Designing a minibinder for an NlpC/P60 domain-containing protein from Alphaproteobacteria

Target sequence: MMGRSNIEAALSGFVGIPYADLGRSRDGADCYGLLCLVYAEIAGVTLASGLEAYPTAEDRAAVDAVIHGGLARGPWHPVIGAVQPLDAALFRRGRHASHVGVILSAGRMLHIGDTASVIERYDAPVWRDRLLGIHRHEALMRPAGG

Starting binder: QKLLPGLRELFEFMRKKGIRSKAYYDALEYIAETGKATDEDFARMAKIVEKAKSPLRAINALYDFASKYLPLEEVDKAYDEALEEYRR

In silico complex, binder last:
């Protein structure tokens, strides 16, 4: 596993990916697709694609079922203490838990909104007020080399 | 007395999509009256709403736009009303 500064640098390389509904590549991704892409390329972890469960990211209730339900179970675990790079931040839009971002460091996330992926502060009011929780994949909990 | 051209166009396409939630119209008027967004922003939104493949796409786009400028409670109210209307 790369060190924290190396992971942050690698995450910065994902800035500028255009938004695409149901997208799962550097040519276009939706918010969950960006999480999948990052985990595959940086962590070497293949997340469930979610493509069979929501017909469009516009169905925010269906996205909620995939993201919120998926993040509530193993291999994901709630983060109670300090965040670390690659943790997943979960946000609501209206009453649906339908947006996710990838933590770079305390206060900063990589995510994709309506245009292209960017780094933003998740502790800014617009995101802080929508934050539902932060989750860590169990692959990030294992000792290096073990 | 007079609506900005972009806002007028946006309202026209919202009505054509069946979006009648008063809270959405009130929120957009407030954003315009307080200068929080430009008429070019409203004209862009009008094109997005016109080209939306479904009323749901338009409702979501309006939510994302308004949420940049207004308190969460007000935008969530408008969103809930529009979704209830859509699902009837």
């Amino acid at each position: 596993m790369m060190g924290r500064s190396n992971i942050e640098a690698a995450l910065s390389g994902f800035v500028g990916i255009p938004y695409a509904d149901l997208g799962r590549s550097r040519d276009g991704a939706d918010c969950y697709g960006l999480l999948c892409l990052v985990y595959a390329e940086i962590a070497g972890v293949t997340l469930a694609s979610g493509l069979e469960a929501y017909p469009t990211a516009e169905d925010r209730a269906a996205v909620d079922a995939v993201i919120h339900g998926g993040l509530a179970r193993g291999p994901w675990h709630p983060v109670i203490g300090a965040v670390q790079p690659l943790d997943a931040a979960l946000f609501r839009r209206g009453r649906h838990a339908s947006h996710v971002g990838v933590i770079l460091s305390a206060g900063r996330m990589l995510h994709i909104g309506d245009t292209a992926s960017v780094i933003e502060r998740y502790d800014a009011p617009v995101w802080r007020d929508r934050l539902l929780g932060i989750h860590r994949h169990e692959a990030l909990m294992r000792p290096a080399g073990g | 007395q007079k609506l900005l051209p972009g806002l007028r166009e946006l309202f026209e396409f919202m009505r054509k999509k069946g979006i009648r939630s008063k809270a959405y119209y009130d929120a957009l008027e407030y954003i315009a009256e307080t200068g929080k967004a430009t008429d070019e922003d409203f004209a862009r939104m009008a094109k997005i709403v016109e080209k939306a493949k479904s009323p749901l796409r338009a409702i979501n786009a309006l939510y994302d736009f308004a949420s940049k400028y207004l308190p969460l409670e007000e935008v969530d109210k408008a969103y809930d009303e529009a979704l209830e209307e859509y699902r009837r």

Every structure and outcome here is a computed prediction, and nothing rests on measured binding.

1. The first design is D64->W + L72->E. In the starting binder, D64 on helix 4 forms a salt bridge with the target's R60, and L72 on helix 5 rests against the target's R92, D129 and R130. This design is predicted to bind more weakly than the start, which remains the current lead. No reliable bound structure emerges. Losing a charge pair or placing an acid beside the target's D129 could each hurt, but the edits cannot be separated.

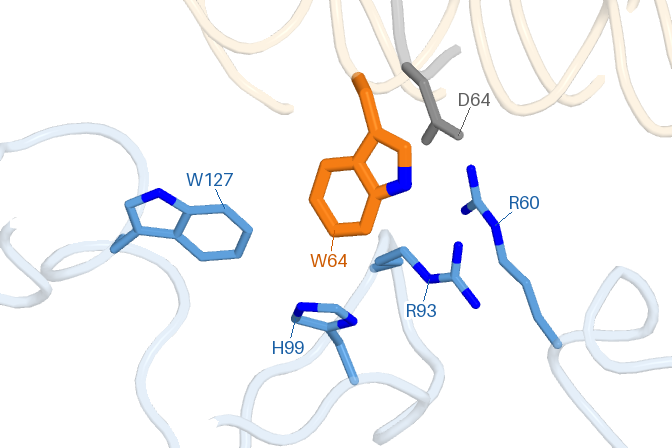
D64->W near the target's R60, R93, H99 and W127, with the old side chain in gray, the new one in orange and target residues in blue. Dashes in these pictures mark polar contacts in a single prediction; a bond that most other predictions lack is treated as absent in the text.

2. Next comes Y63->T + Y79->L. Y63, on helix 4, lies against the target's R93, G94 and R130, hydrogen bonding to R130 and the G94 backbone, while Y79 on helix 5 covers G94. The expected effect is that binding gets neither stronger nor weaker, so the current lead stays. Both smaller residues touch the target's R93. The binder's D64 and D80 lose their salt bridges, but its I48, R57 and N60 gain contacts with the target's D114, Y19 and R93, respectively, which may compensate.

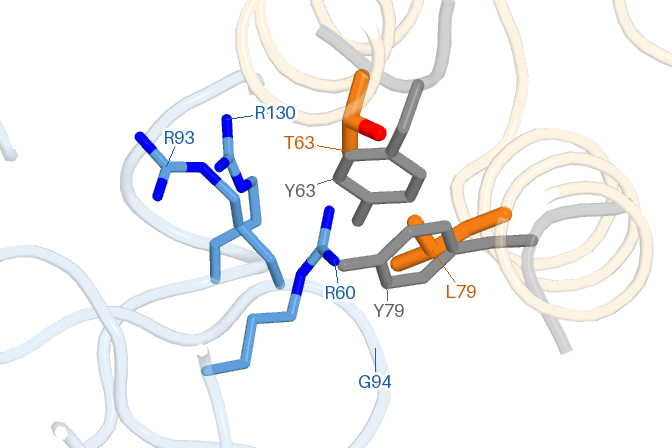
Y63->T + Y79->L with the target's R60, R93, G94 and R130.

3. S67->V changes a helix 4 serine that only grazes the target's V126 and R130. Predicted affinity goes up sharply, and this design becomes the current lead. The valine settles against the target's R130. An arginine has a stretch of hydrocarbon below its charged tip, and a small nonpolar neighbor probably suits that surface better than a hydroxyl does.

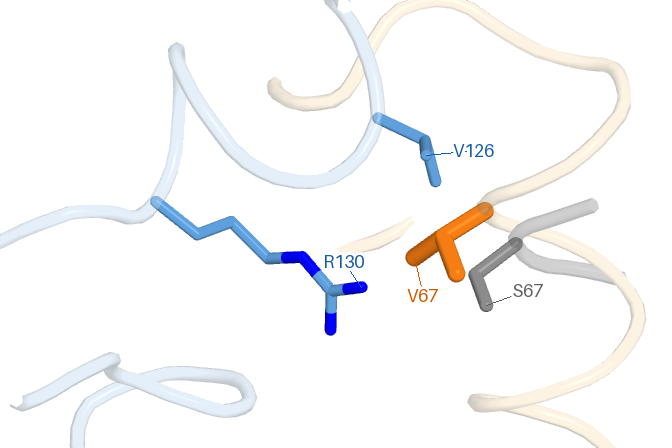
S67->V beside the target's V126 and R130.

4. With V67 in place, the next design is N60->Y + Y63->Q. The binder's N60, on helix 4, hydrogen bonds to the side chain and backbone of the target's E58 and touches its R60. Y63 sits against the target's R93 and G94 and bonds to the G94 backbone. This design is modelled as looser than the current lead and is dropped. The binder shifts, both new residues meet the target's R93, and Q63 hydrogen bonds to R130. New contacts form elsewhere, but they apparently do not repay the original hydrogen bonds or the salt bridges lost by the binder's R57 and D64.

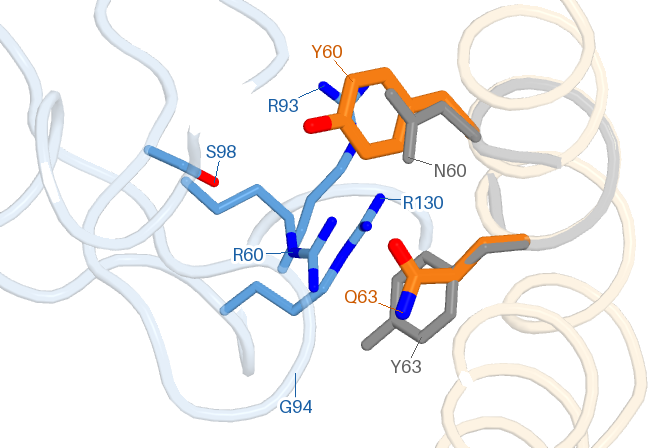
N60->Y + Y63->Q with the target's R60, R93, G94, S98 and R130, the old binder overlaid on the new pose.

5. Y63->N + D80->N replaces the same tyrosine, along with a helix 5 aspartate that pairs with the target's R95. Predicted binding after these edits is greatly reduced, and neither is kept. The model cannot place the binder with confidence. Asparagine lacks both the tyrosine's reach and the aspartate's charge, so either loss could be responsible.

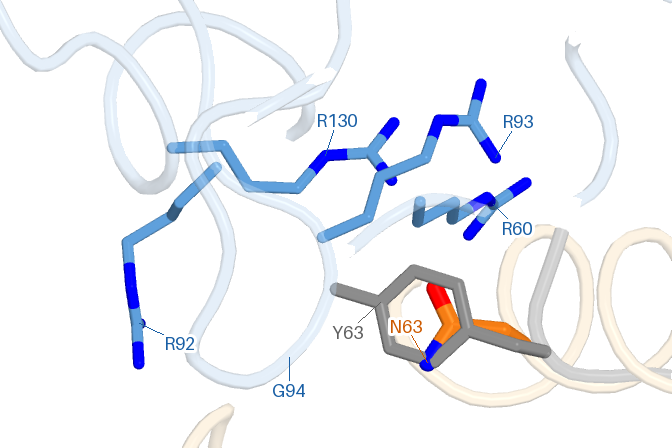
Y63->N near the target's R60, R92, R93, G94 and R130.

6. Y63->H alters only the tyrosine that lies against the target's R93 and G94. This binder is expected to bind more weakly than the current lead, so Y63 stays. Histidine still touches the target's R93 and finds a hydrogen bond to R60, but it gives up G94. That backbone bond may be part of the tyrosine's value, although design 2 managed without it in a rearranged interface.

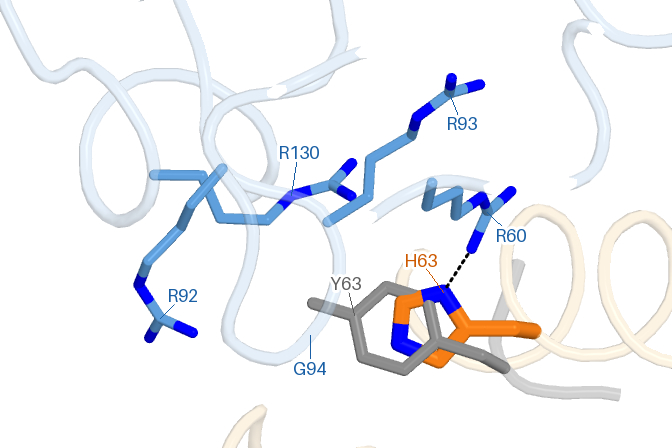
Y63->H with the target's R60, R92, R93, G94 and R130.

7. R57->Q + D80->N neutralizes both R57 on helix 4, which leans on the target's E58 and forms a salt bridge with it, and D80, the partner of the target's R95. The predicted effect is that binding gets much weaker, and the current lead is unchanged. Q57 stays against E58, while N80 hardly reaches R95. The missing charge pairs are a plausible cause, though this design cannot say which matters.

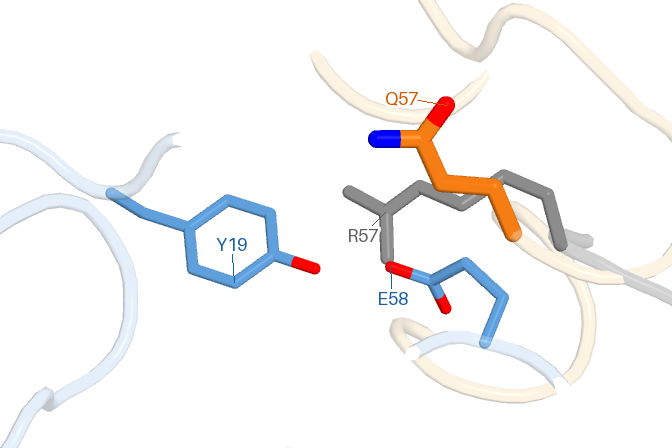
R57->Q near the target's Y19 and E58.

8. R57->V + V67->S again replaces the arginine paired with the target's E58, and turns the valine against the target's R130 back into serine. Predicted affinity falls a long way, so both edits are discarded. V57 touches E58 without a salt bridge, and S67 hydrogen bonds to R130. Given design 3, that bond is probably a poor substitute for valine's nonpolar contact, though the edit at 57 may contribute too.

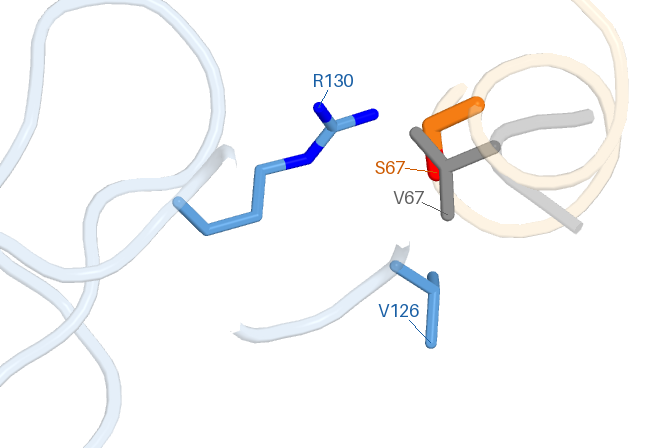
V67->S beside the target's V126 and R130.

9. D76->N swaps an acid for its amide on helix 5, where the aspartate forms a salt bridge with the target's R92. This design is computed to be far looser than the current lead, and D76 is retained. No dependable complex is predicted. Because the two side chains are nearly the same shape, the result points to the negative charge as the feature that matters.

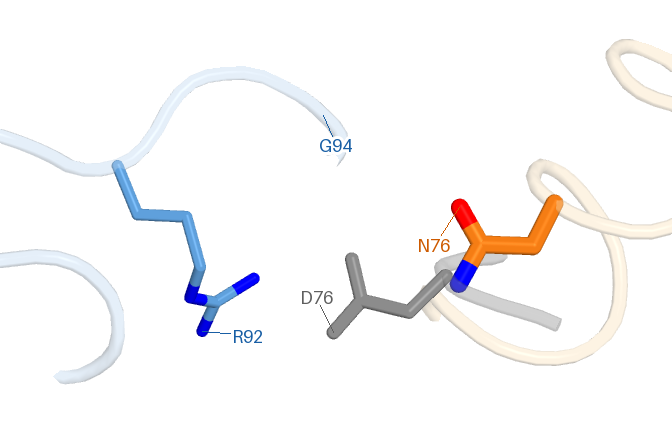
D76->N near the target's R92 and G94.

10. R57->S, made alone, shortens the arginine that pairs with the target's E58. Binding is tentatively predicted to be unchanged, and the current lead keeps R57. Serine still touches E58, and the binder's K68 picks up a salt bridge with the target's D114. The bridge from R57 therefore looks replaceable. That turns suspicion toward D80->N in design 7 and V67->S in design 8, although glutamine and valine need not behave like serine at 57.

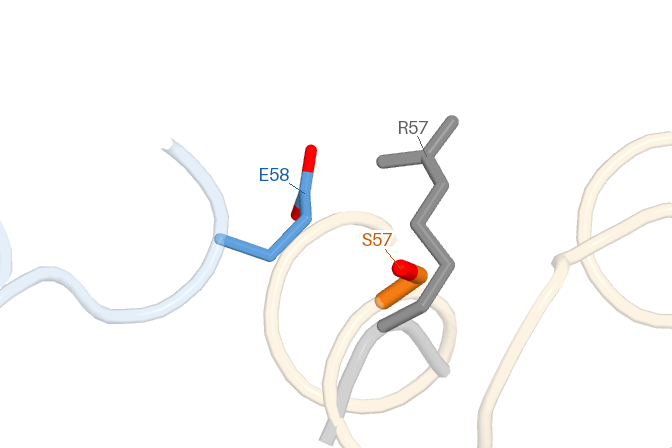
R57->S beside the target's E58.

11. L7->A + N60->D combines an edit on helix 1, where L7 has no lasting target contact, with one at the asparagine that bonds to the target's E58 and touches its R60. This binder is predicted to bind more strongly and becomes the current lead. A7 still makes no steady contact, while D60 forms salt bridges with the target's R60 and R93. The binder shifts: its I48 meets the target's D114 and T115, and its S54 meets E58, as its R57 lets go of E58 and its Y63 lies less closely on G94. An acid between arginines is the likelier source of the gain, but neither edit is tested alone.

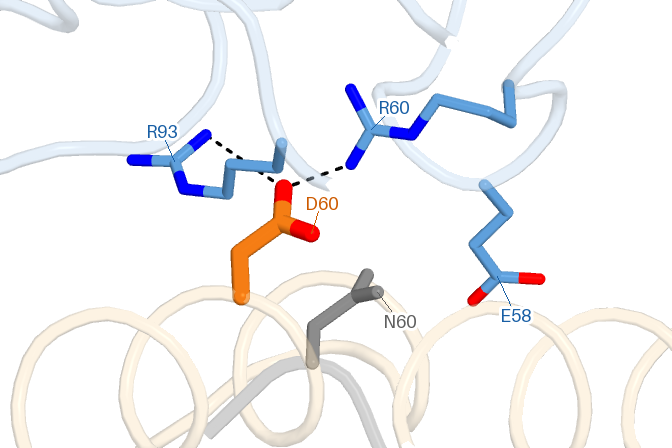
N60->D with the target's E58, R60 and R93.

12. On this new background, M45->I changes a helix 3 methionine that makes no consistent contact with the target. The expected effect on binding is about nil, and the edit is not carried forward. Isoleucine does not engage the target either, so this is probably just one hydrophobic residue standing in for another.

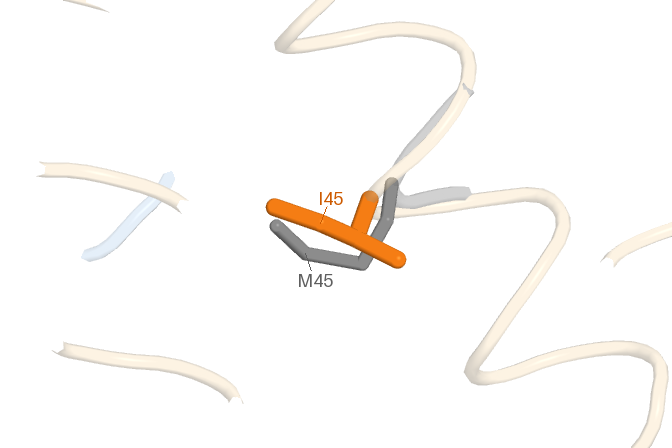
M45->I, with no target residue near enough to be drawn.

13. E12->K + S54->R reverses a charge on helix 1, where E12 has no regular target partner, and enlarges a loop serine that touches the target's E58. Predicted affinity drops steeply, and the current lead stands. K12 stays out of contact, and R54 does form a salt bridge with E58. However, the binder moves, taking its I48 off the target's D114 and T115. Its R57 leaves the target's Y19 for D114 and ends up near the target's positively charged R60 and R93. That repulsion and the lost packing probably outweigh the new bridge, though a role for K12 cannot be excluded.

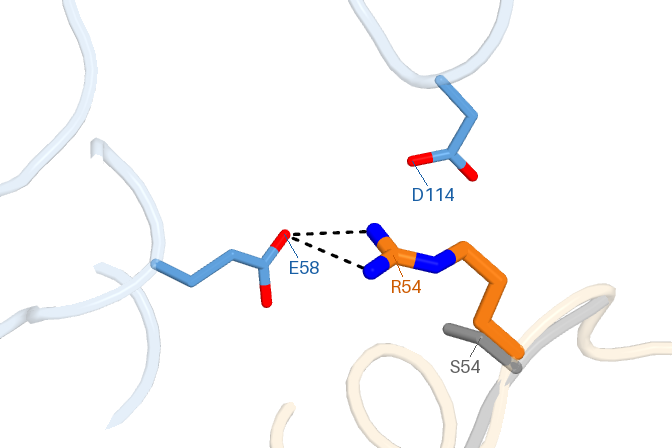
S54->R with the target's E58 and D114, the old binder overlaid on the new pose.

14. R44->L + D80->Q replaces a helix 3 arginine that just brushes the target's D114, plus the aspartate paired with the target's R95. The design is modelled as much looser than the current lead and is set aside. Its placement on the target is too uncertain to read contacts from. Every design that neutralizes D80 has fared badly in the predictions, which suggests its charge matters. Still, each carries another edit, and design 2 lost this salt bridge with no net cost.

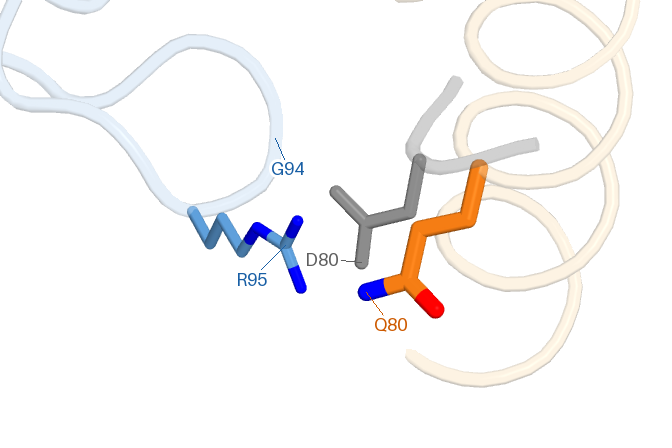
D80->Q near the target's G94 and R95.

15. Y63->W puts a larger ring in place of the tyrosine, which now rests on the target's R93 and R130 and bonds to the G94 backbone. Binding after this edit is predicted to be greatly reduced, so Y63 is kept. No convincing bound arrangement is found. Tryptophan may be too bulky here, and it lacks tyrosine's hydroxyl. Together with the histidine result, this suggests that being aromatic is not enough.

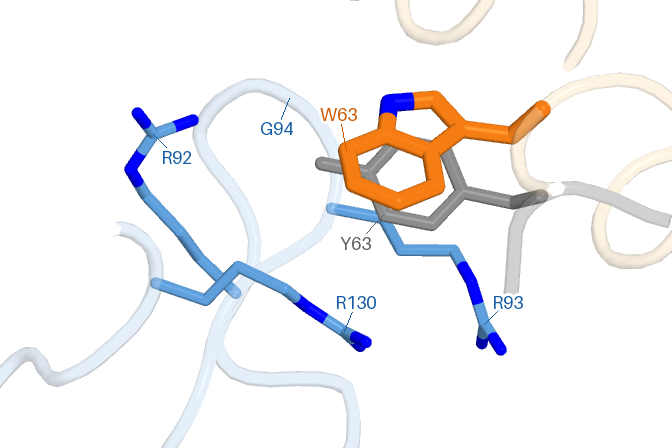
Y63->W near the target's R92, R93, G94 and R130.

16. K2->N changes a lysine in the loop at the binder's N-terminus that has no stable target contact. This binder is expected to bind about as strongly as the current lead, which stays. N2 makes no lasting contact either. The binder's S54 slips off the target's E58, a change that local contacts do not explain.

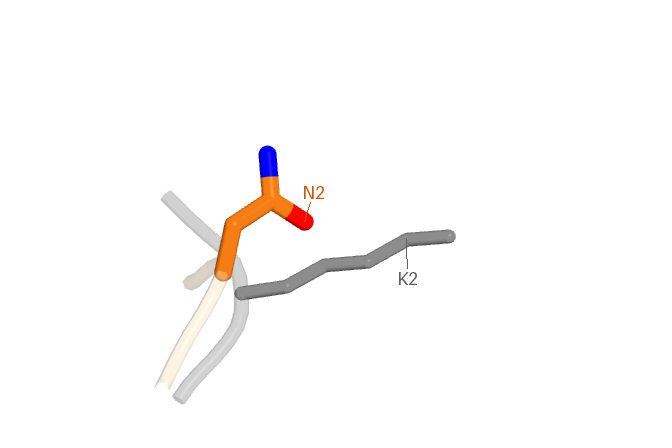
K2->N, with no target residue close enough to appear.

The best design overall is design 11, which carries L7->A + N60->D + S67->V. It is predicted to bind far more strongly than the start, with a confidently modelled interface.

Final binder: QKLLPGARELFEFMRKKGIRSKAYYDALEYIAETGKATDEDFARMAKIVEKAKSPLRAIDALYDFAVKYLPLEEVDKAYDEALEEYRR

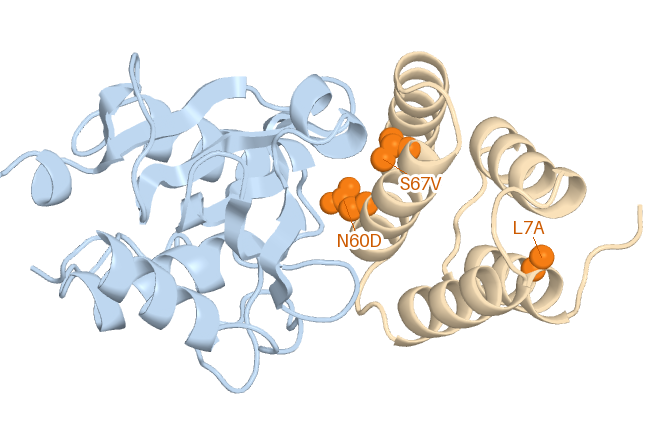
The whole final complex, with the target in pale blue, the binder in pale orange and side chains that differ from the start as orange spheres.

What this target wants, according to the predictions, is acids facing its arginines. On binder helices 4 and 5, D60 pairs with the target's R60 and R93, D64 with R93 and R130, D76 with R92, and D80 with R95. The evidence is cleanest for D76, the only one of these edited alone.

The predictions also favor well-fitted side chains along those arginines. Tyrosine at binder position 63 lies on the target's R93 and R130 and bonds to the G94 backbone. A small nonpolar valine at 67 gives the largest predicted gain, although its contact with R130 is not evident in the final model. The binder's L56, L72 and Y79 add packing nearby, while its I48 and K68 both engage the target's D114. Binder position 57 tolerated serine on an earlier lead, and the edits at 2 and 45 make little predicted difference.

The predictions argue against neutralizing the binder's D76 and probably D80, putting histidine or tryptophan at 63, or returning to serine at 67. They also caution against adding a salt bridge that comes with a shift of the binder's positive charges toward the target's R60 and R93.